The target is an SprT-like family protein from Carnobacterium.

Target sequence: MSYKSRKRKSEYRKKTQLFYNLVRQSREWAISQYGVKIDISIFLNSKKTDSLLKNNQSGYILSSSEDVPKKIVISKEFLEKNKPIDIQAIIQHEFLHYIGWKLDKGFDDGDEWFENQLARNLLYSNYNIFLNYALLS

Starting antibody Fv, numbered sequentially along each chain: VH: EVQLVQSGAEVKKPGASVKVSCKASGYIPLGSVFHWVRQAPGQGLEWIGGIGYFNGTTIYRRKFQGRVTMTADTSTSTVYMELSSLRSEDTAVYYCARMELLALFYWGQGTLVTVSS VL: DVQVTQSPSSLSASVGDRVTITCRSSQSLSDKDGDNYLSWYLHKPGKAPQLLIYEASKRASGVPDRFSGSGSGTDFTLTISSLQPEDFATYYCMQLSKFPLTFGQGTKVEIK

Computed backbone of the complex, before any changes:
């Protein structure tokens, strides 16, 4: 096993452990801030095997045909390329979709409630990086 | 269970800086946001800015932009606010607060900063 | 910036009186889901502010039933149904619809 291969495996294991720690802490954040238990599964999937992960997607929430959330998926490629700060932000982003659904709010990207929660948690929006017109000055 | 304990009162001269600490006891989710609010003598409450506890992202009220710096140290469960180039009108009680339920739910006891020559 | 104006600036009342404080915003604090981004705080000299009401009408844990909040859009009201001696304080509304977060000027309630 080459030096580059061993280094890559070690860094991947560190990132994976960080991811699961951030997921656990984000479940606790959801309870503390919203009173919502995240009780659906969270998966770490590769773009190579998950056709629902588009090239620029960091994750998604999958719902049934009746719009009931079933799982959250985070991109393995995003995890590998990005800092802990950015990984935490994406976990919170996906959790806010579930939280909004659970609380019967406008929980899609661009929805007013959803964008407001991104701002209050000091998270950037996929719709507007600054939220200048609604939530951030 | 959540308790915010701030550092003690400070007396400063004009032009100096002050750094106020806010140590949280109890559990703090990493996604939490802290805010700083002050009250000058005879005045109302004034929001200064906020910081994401884990990500360090800050937002400051415009009048403080360039003079205020907020930081967080998750290893000591402490957030900080530093205000530089102090003026007499910066004399105030400074509060930290943690947001919960879309409101400033938990508050520190306040830190009096007095700026006098 | 969203401006929030309280009325009155001060008042005197007797124990048992009904007290009403209003808060008017320069912009709507309501979203399409009907959420109201307005909170009420009580502040006594030498003490930290205390949250009373969040989301315009929801009472924070441990806050007595005599405190209630109402309103939507730009107009909000805090009501103390039967004033008690411990209710001597300054009351603030705060909007959190947009940054910067802004407080009303405060309403000082004095007990006769």
């Amino acid at each position: 096993m080459s030096y580059k291969s061993r280094k890559r495996k070690s860094e991947y294991r560190k990132k994976t452990q960080l991811f699961y720690n951030l997921v656990r802490q984000s479940r606790e954040w959801a309870i503390s801030q919203y009173g919502v238990k995240i009780d659906i599964s969270i998966f770490l999937n590769s773009k190579k095997t998950d056709s629902l992960l588009k090239n620029n997607q960091s994750g998604y929430i999958l719902s049934s045909s009746e719009d009931v959330p079933k799982k959250i998926v985070i991109s393995k490629e995003f995890l590998e390329k990005n800092k802990p700060i950015d990984i935490q932000a994406i976990i919170q982003h996906e959790f806010l979709h579930y939280i909004g659904w659970k609380l019967d709010k406008g929980f899609d990207d661009g929805d007013e409630w959803f964008e407001n929660q991104l701002a209050r948690n000091l998270l950037y929006s996929n719709y507007n990086i600054f939220l200048n017109y609604a939530l951030l000055s | 269970e959540v308790q915010l304990v701030q550092s003690g009162a400070e007396v400063k001269k004009p032009g100096a800086s002050v750094k106020v600490s806010c140590k949280a006891s109890g559990y703090i989710p990493l996604g939490s946001v802290f805010h700083w609010v002050r009250q000058a003598p005879g005045q109302g409450l004034e929001w200064i800015g906020g910081i994401g506890y884990f990500n360090g992202t800050t937002i400051y009220r415009r009048k403080f932009q360039g003079r205020v710096t907020m930081t967080a140290d998750t290893s000591t469960s402490t957030v900080y606010m530093e205000l530089s180039s102090l003026r007499s009108e910066d004399t105030a009680v400074y509060y930290c607060a943690r947001m919960e339920l879309l409101a400033l739910f938990y508050w520190g006891q306040g830190t009096l900063v007095t700026v006098s020559s | 910036d969203v401006q929030v104006t309280q009325s009155p600036s001060s008042l005197s009342a007797s124990v048992g009186d009904r007290v009403t404080i209003t808060c008017r915003s320069s912009q709507s604090l309501s979203d399409k889901d009907g959420d109201n981004y307005l909170s009420w705080y009580l502040h006594k000299p030498g003490k930290a502010p205390q949250l009373l009401i969040y989301e315009a009408s929801k009472r924070a844990s441990g806050v007595p039933d005599r405190f209630s909040g109402s309103g939507s859009g730009t107009d909000f009201t805090l009501t103390i149904s039967s004033l008690q001696p411990e209710d001597f304080a300054t009351y603030y509304c705060m909007q959190l619809s947009k940054f910067p977060l802004t407080f009303g000027q405060g309403t000082k309630v004095e007990i006769k």

All structures and binding changes here are computed predictions, not laboratory measurements.

The first mutant combines heavy-chain Leu102→Ile with light-chain Leu96→Asn and is predicted to destabilize the complex greatly. Light-chain Leu96, in CDR-L3, lies against target Arg120 and hydrogen-bonds to it through its backbone, while heavy-chain Leu102, in CDR-H3, only grazes target Gln117 and Arg120. Losing the light-chain leucine's nonpolar surface may matter, but the mutant cannot be placed reliably on the target.

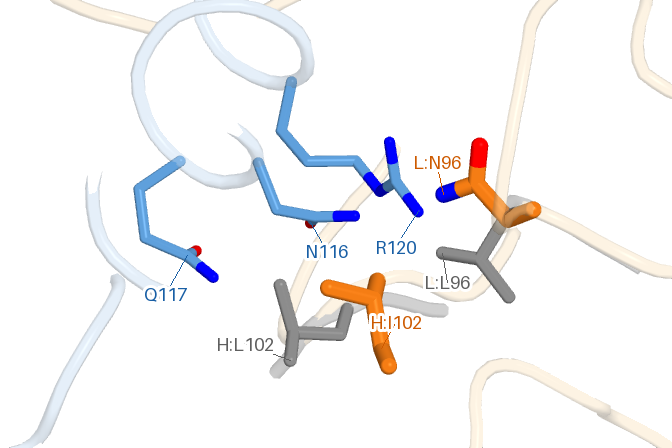
Heavy-chain Leu102→Ile and light-chain Leu96→Asn near target Asn116, Gln117 and Arg120, with old side chains gray, new ones orange and target residues blue. Dashes in these pictures mark polar contacts in a single prediction; a bond that most other predictions lack is treated as absent in the text.

Heavy-chain Phe54→Tyr, in CDR-H2, is predicted to be strongly destabilizing. The phenylalanine rests in a largely nonpolar patch formed by target Leu22, Pro84, Ile85 and Gln88. The tyrosine's placement is uncertain, but its hydroxyl plausibly lacks room or a hydrogen-bond partner there.

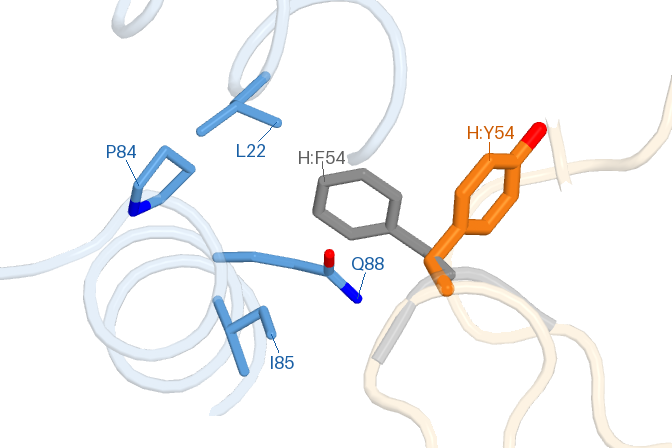
Heavy-chain Phe54→Tyr with target Leu22, Pro84, Ile85 and Gln88.

With heavy-chain Arg98→Asn, in CDR-H3, the complex is predicted to be less stable. The arginine hydrogen-bonds to target Ser32. Asparagine may be too short to reach, though there is no dependable structure to confirm this.

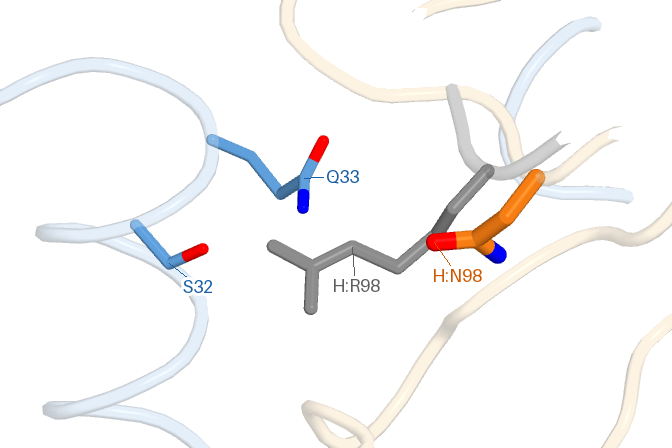
Heavy-chain Arg98→Asn beside target Ser32 and Gln33.

Pairing heavy-chain Thr57→Lys with light-chain Tyr37→Asn is predicted to stabilize the complex. In CDR-H2, the threonine touches target Leu122, whereas the longer lysine reaches target Leu135. In CDR-L1, the tyrosine lies against target Asn116 and Arg120; asparagine keeps the arginine contact and adds a hydrogen bond to it. Either change could be responsible, and both enter the running best.

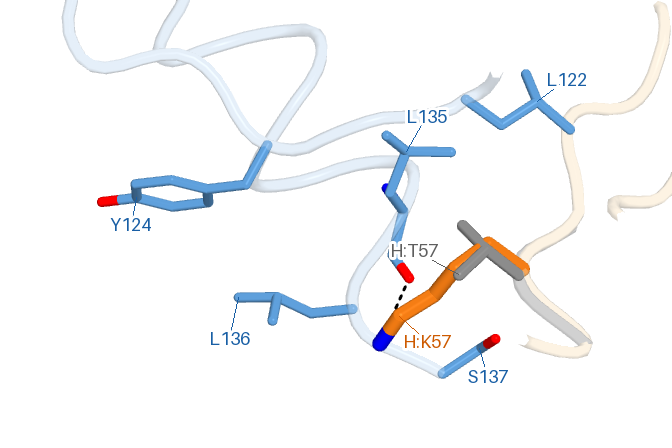
Heavy-chain Thr57→Lys among target Leu122, Tyr124 and Leu135.

The next mutant carries heavy-chain Tyr27→Val and Val33→Tyr, both in CDR-H1, and is predicted to destabilize the complex severely. In the running best, heavy-chain Tyr27 hydrogen-bonds to target Glu28, and heavy-chain Val33 fits against target Asn121 and Leu122. No trustworthy arrangement emerges for the mutant. The first change removes a hydrogen-bonding hydroxyl, and the second may crowd its site.

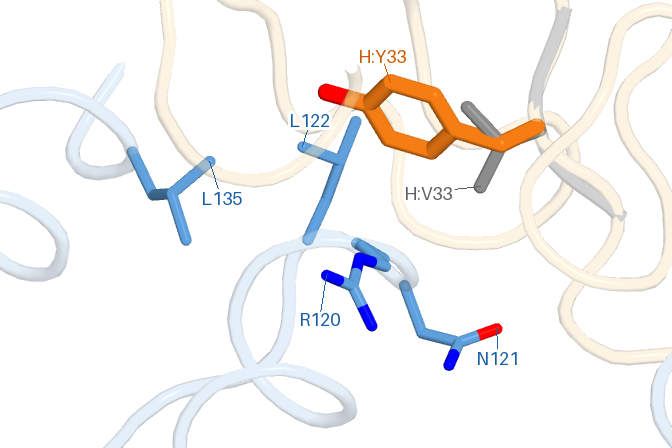
Heavy-chain Val33→Tyr, overlaid on the earlier design's pose, with target Arg120, Asn121, Leu122 and Leu135.

Light-chain Ser30→Ala with Asp35→Leu, both in CDR-L1, brings a large predicted destabilization. The serine only brushes target Glu112, but the aspartate forms a salt bridge with target Lys105 and a hydrogen bond with target Trp113. A bulky nonpolar leucine may suit these partners poorly, although its position is unresolved and the changes are not tested separately.

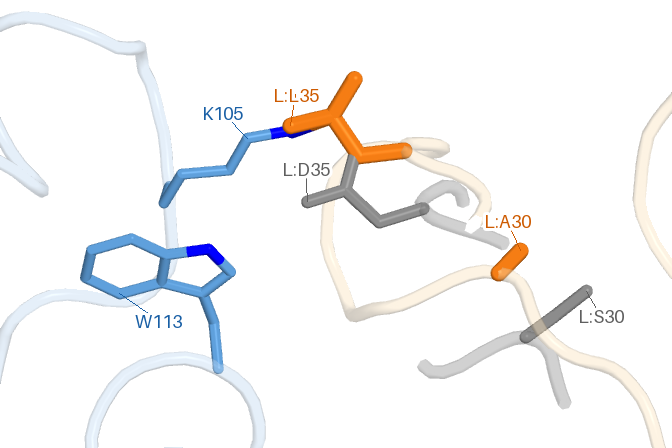
Light-chain Asp35→Leu and Ser30→Ala with target Lys105 and Trp113.

Heavy-chain Leu102→Asn with light-chain Asp35→Ala leaves predicted stability about the same. The leucine, which now rests on target Gln33 and Tyr34, gives way to an asparagine that hydrogen-bonds to target Arg120. The alanine loses the aspartate's bonds to target Lys105 and Trp113, while heavy-chain Thr58 gains a backbone hydrogen bond with target Ser137. Gains may offset losses, and neither change is kept.

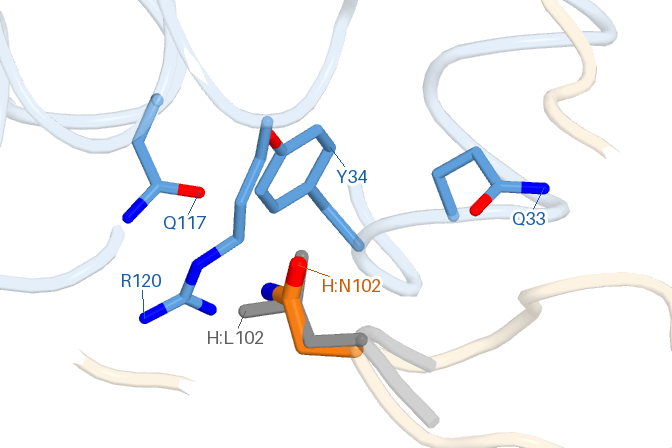
Heavy-chain Leu102→Asn with target Gln33, Tyr34, Gln117 and Arg120.

Heavy-chain Gly52→Ala, in CDR-H2, is predicted to destabilize the complex. Alanine makes fuller contact with target Leu122 than glycine does, but heavy-chain Asn55 loses its hydrogen bond to that residue's backbone. Even one added methyl group may be enough to displace the loop.

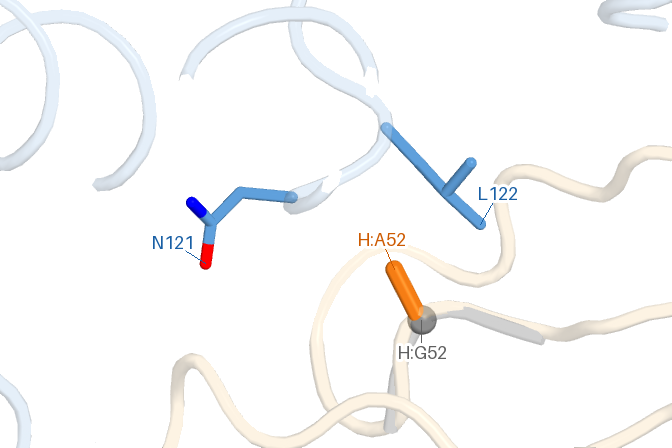
Heavy-chain Gly52→Ala beside target Asn121 and Leu122.

In CDR-H1, heavy-chain Leu30→Phe lowers predicted stability. The ring keeps the leucine's contact with target Gln25 and also reaches target Gln88. However, heavy-chain Tyr27, Pro29 and Phe54 lose their packing against target Glu28, Trp29 and Pro84, respectively, suggesting that the extra bulk pushes its neighbours away.

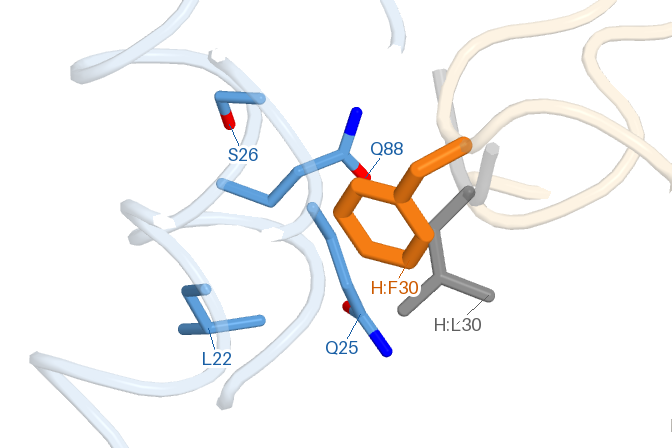
Heavy-chain Leu30→Phe with target Leu22, Gln25 and Gln88.

Heavy-chain Glu100→Ser, in CDR-H3, is predicted to stabilize the complex and joins the running best. Glutamate lies against target Ser32 and hydrogen-bonds to it, whereas serine bonds to that residue's backbone. A small, neutral side chain may let the loop settle without the cost of partly burying a charge.

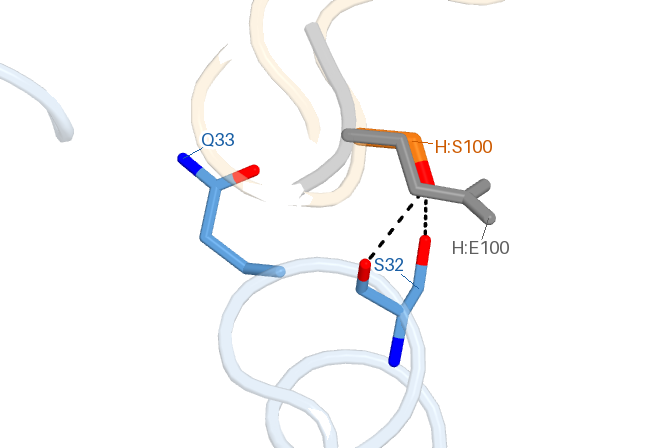
Heavy-chain Glu100→Ser beside target Ser32 and Gln33.

Together, heavy-chain Leu30→Tyr and Gly52→Tyr are predicted to destabilize the complex greatly. The leucine contacts target Gln25, and the glycine sits at the edge of target Leu122. The mutant has no reliable binding geometry, but crowding would fit the earlier results of enlarging either position.

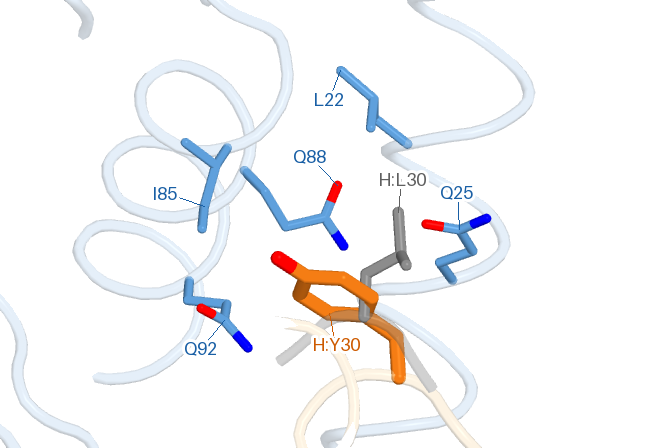
Heavy-chain Leu30→Tyr among target Leu22, Gln25, Ile85 and Gln88.

For heavy-chain Met99→Glu, in CDR-H3, the prediction is a more stable complex. Methionine touches target Gln33; glutamate keeps that contact, adds a hydrogen bond to it and forms a salt bridge with target Arg120. Heavy-chain Leu102 also engages this arginine, while light-chain Asn37 loses its hydrogen bond to it. Matching the arginine's positive charge probably explains the gain, and the change is carried forward.

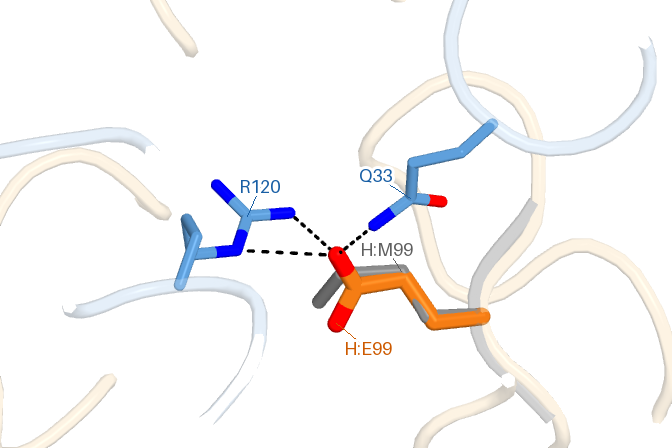
Heavy-chain Met99→Glu with target Gln33 and Arg120.

Light-chain Asp31→Tyr, in CDR-L1, is predicted to be roughly neutral and is not kept. Aspartate contacts target Glu112, while tyrosine also covers target Trp113 and hydrogen-bonds to target Asn116. Yet heavy-chain Leu102 and light-chain Leu96 lose their packing against target Arg120, which may cancel the local gain.

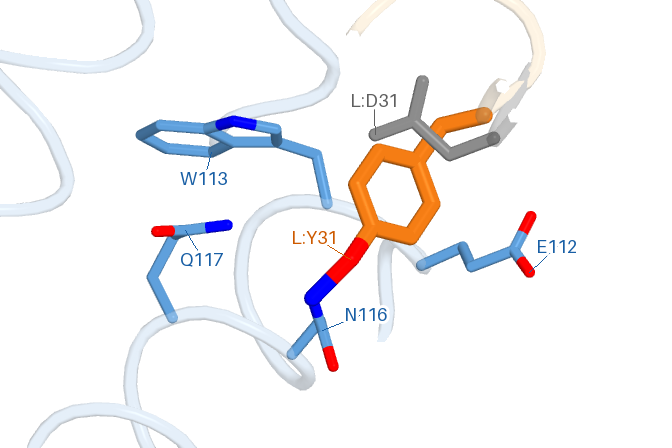
Light-chain Asp31→Tyr with target Glu112, Trp113 and Asn116.

A mutant with heavy-chain Glu99→Val and light-chain Asp31→His is predicted to destabilize the complex sharply. Valine bonds to target Gln33 only through its backbone and cannot form the salt bridge with target Arg120. Histidine leaves target Glu112 and merely skims target Lys105. Heavy-chain Ser100 and Leu102 also lose hydrogen bonds. The result fits an important role for the glutamate, though the histidine may contribute.

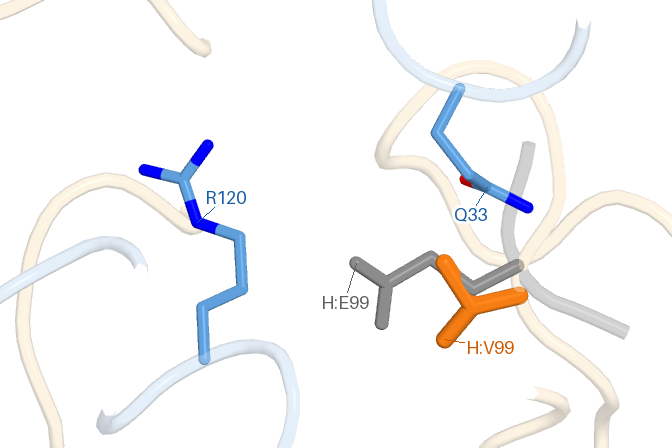
Heavy-chain Glu99→Val with target Gln33 and Arg120.

Light-chain Lys32→Gln, in CDR-L1, has little predicted effect, so the running best stands. Both residues hydrogen-bond to target Glu112 through their backbone, which probably explains the tolerance. Glutamine's added packing there brings no evident benefit.

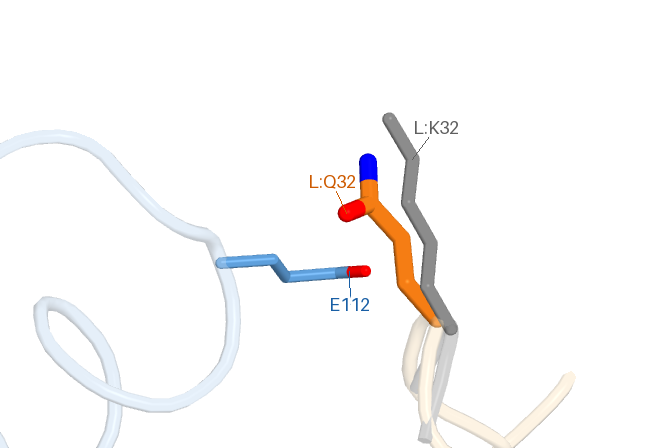
Light-chain Lys32→Gln beside target Glu112.

Combining heavy-chain Pro29→Phe with light-chain Asp35→Arg is predicted to be highly destabilizing. Phenylalanine retains the CDR-H1 proline's contacts with target Glu28 and Trp29 and adds target Ser32. Arginine puts a positive charge beside target Lys105 in place of a salt bridge, and light-chain Asp31 and Lys32 let go of target Glu112. Repulsion is a likely cause, but it is not isolated from the ring's added bulk.

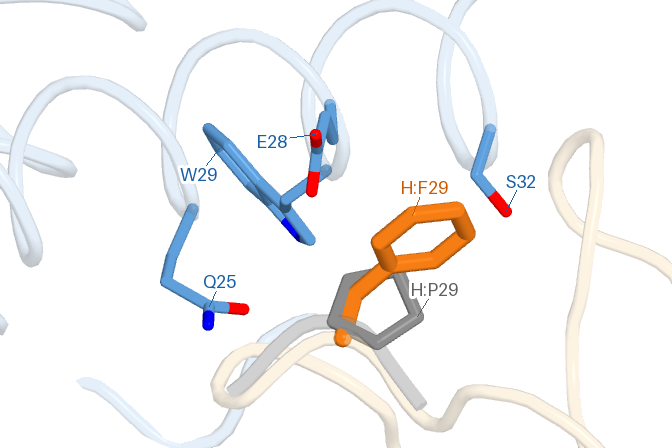
Heavy-chain Pro29→Phe with target Gln25, Glu28, Trp29 and Ser32.

Heavy-chain Pro29→Thr with light-chain Asp33→Gln leaves predicted stability essentially unchanged. Threonine preserves the proline's contacts with target Glu28 and Trp29. In CDR-L1, glutamine stays against target Lys105, and the hydrogen bond moves from the backbone of target Gly106 to that of Asp104. These appear to be even exchanges, and neither is kept.

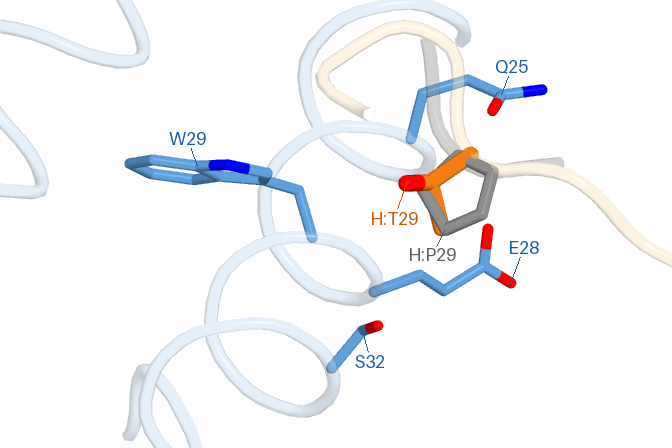
Heavy-chain Pro29→Thr with target Gln25, Glu28, Trp29 and Ser32.

The best design overall carries heavy-chain Thr57→Lys, Met99→Glu and Glu100→Ser, plus light-chain Tyr37→Asn. Its complex is predicted to be far more stable than the starting one, and its interface is modelled with confidence.

Final sequence: VH: EVQLVQSGAEVKKPGASVKVSCKASGYIPLGSVFHWVRQAPGQGLEWIGGIGYFNGKTIYRRKFQGRVTMTADTSTSTVYMELSSLRSEDTAVYYCARESLLALFYWGQGTLVTVSS VL: DVQVTQSPSSLSASVGDRVTITCRSSQSLSDKDGDNNLSWYLHKPGKAPQLLIYEASKRASGVPDRFSGSGSGTDFTLTISSLQPEDFATYYCMQLSKFPLTFGQGTKVEIK

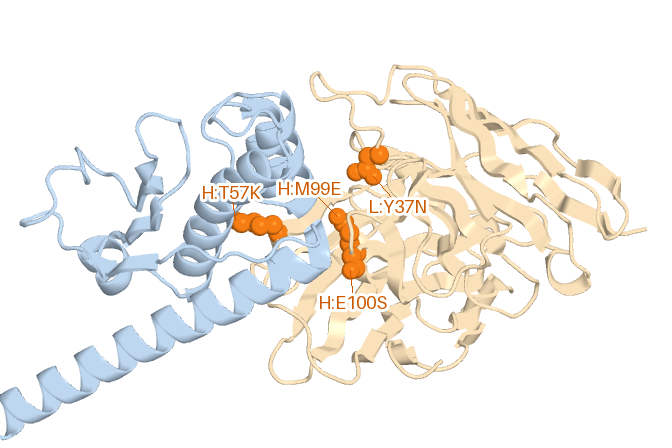
The whole final complex, with the target pale blue, the binder pale orange and side chains that differ from the start as orange spheres.

The predictions favor a binder whose CDR-H3 links target Ser32 and Gln33 to target Arg120. On the heavy chain, that means a long hydrogen-bond donor at Arg98, an acid at Glu99 and a small polar residue at Ser100, with heavy-chain Leu102 and light-chain Leu96 resting against the target arginine. They also favor a nonpolar ring at heavy-chain Phe54 for the patch around target Ile85. Heavy-chain Lys57, which ends up hydrogen-bonded to target Tyr124, and light-chain Asn37 are supported only as a pair. Light-chain Asp35 complements target Lys105, although alanine is tolerated in one combination.

The changes to avoid, by these predictions, are extra bulk at heavy-chain Leu30 or Gly52, a hydroxyl on heavy-chain Phe54 and, less certainly, a large nonpolar or positive residue at light-chain position 35. Added contacts are not expected to be enough in themselves, since they can come at the expense of neighbouring ones.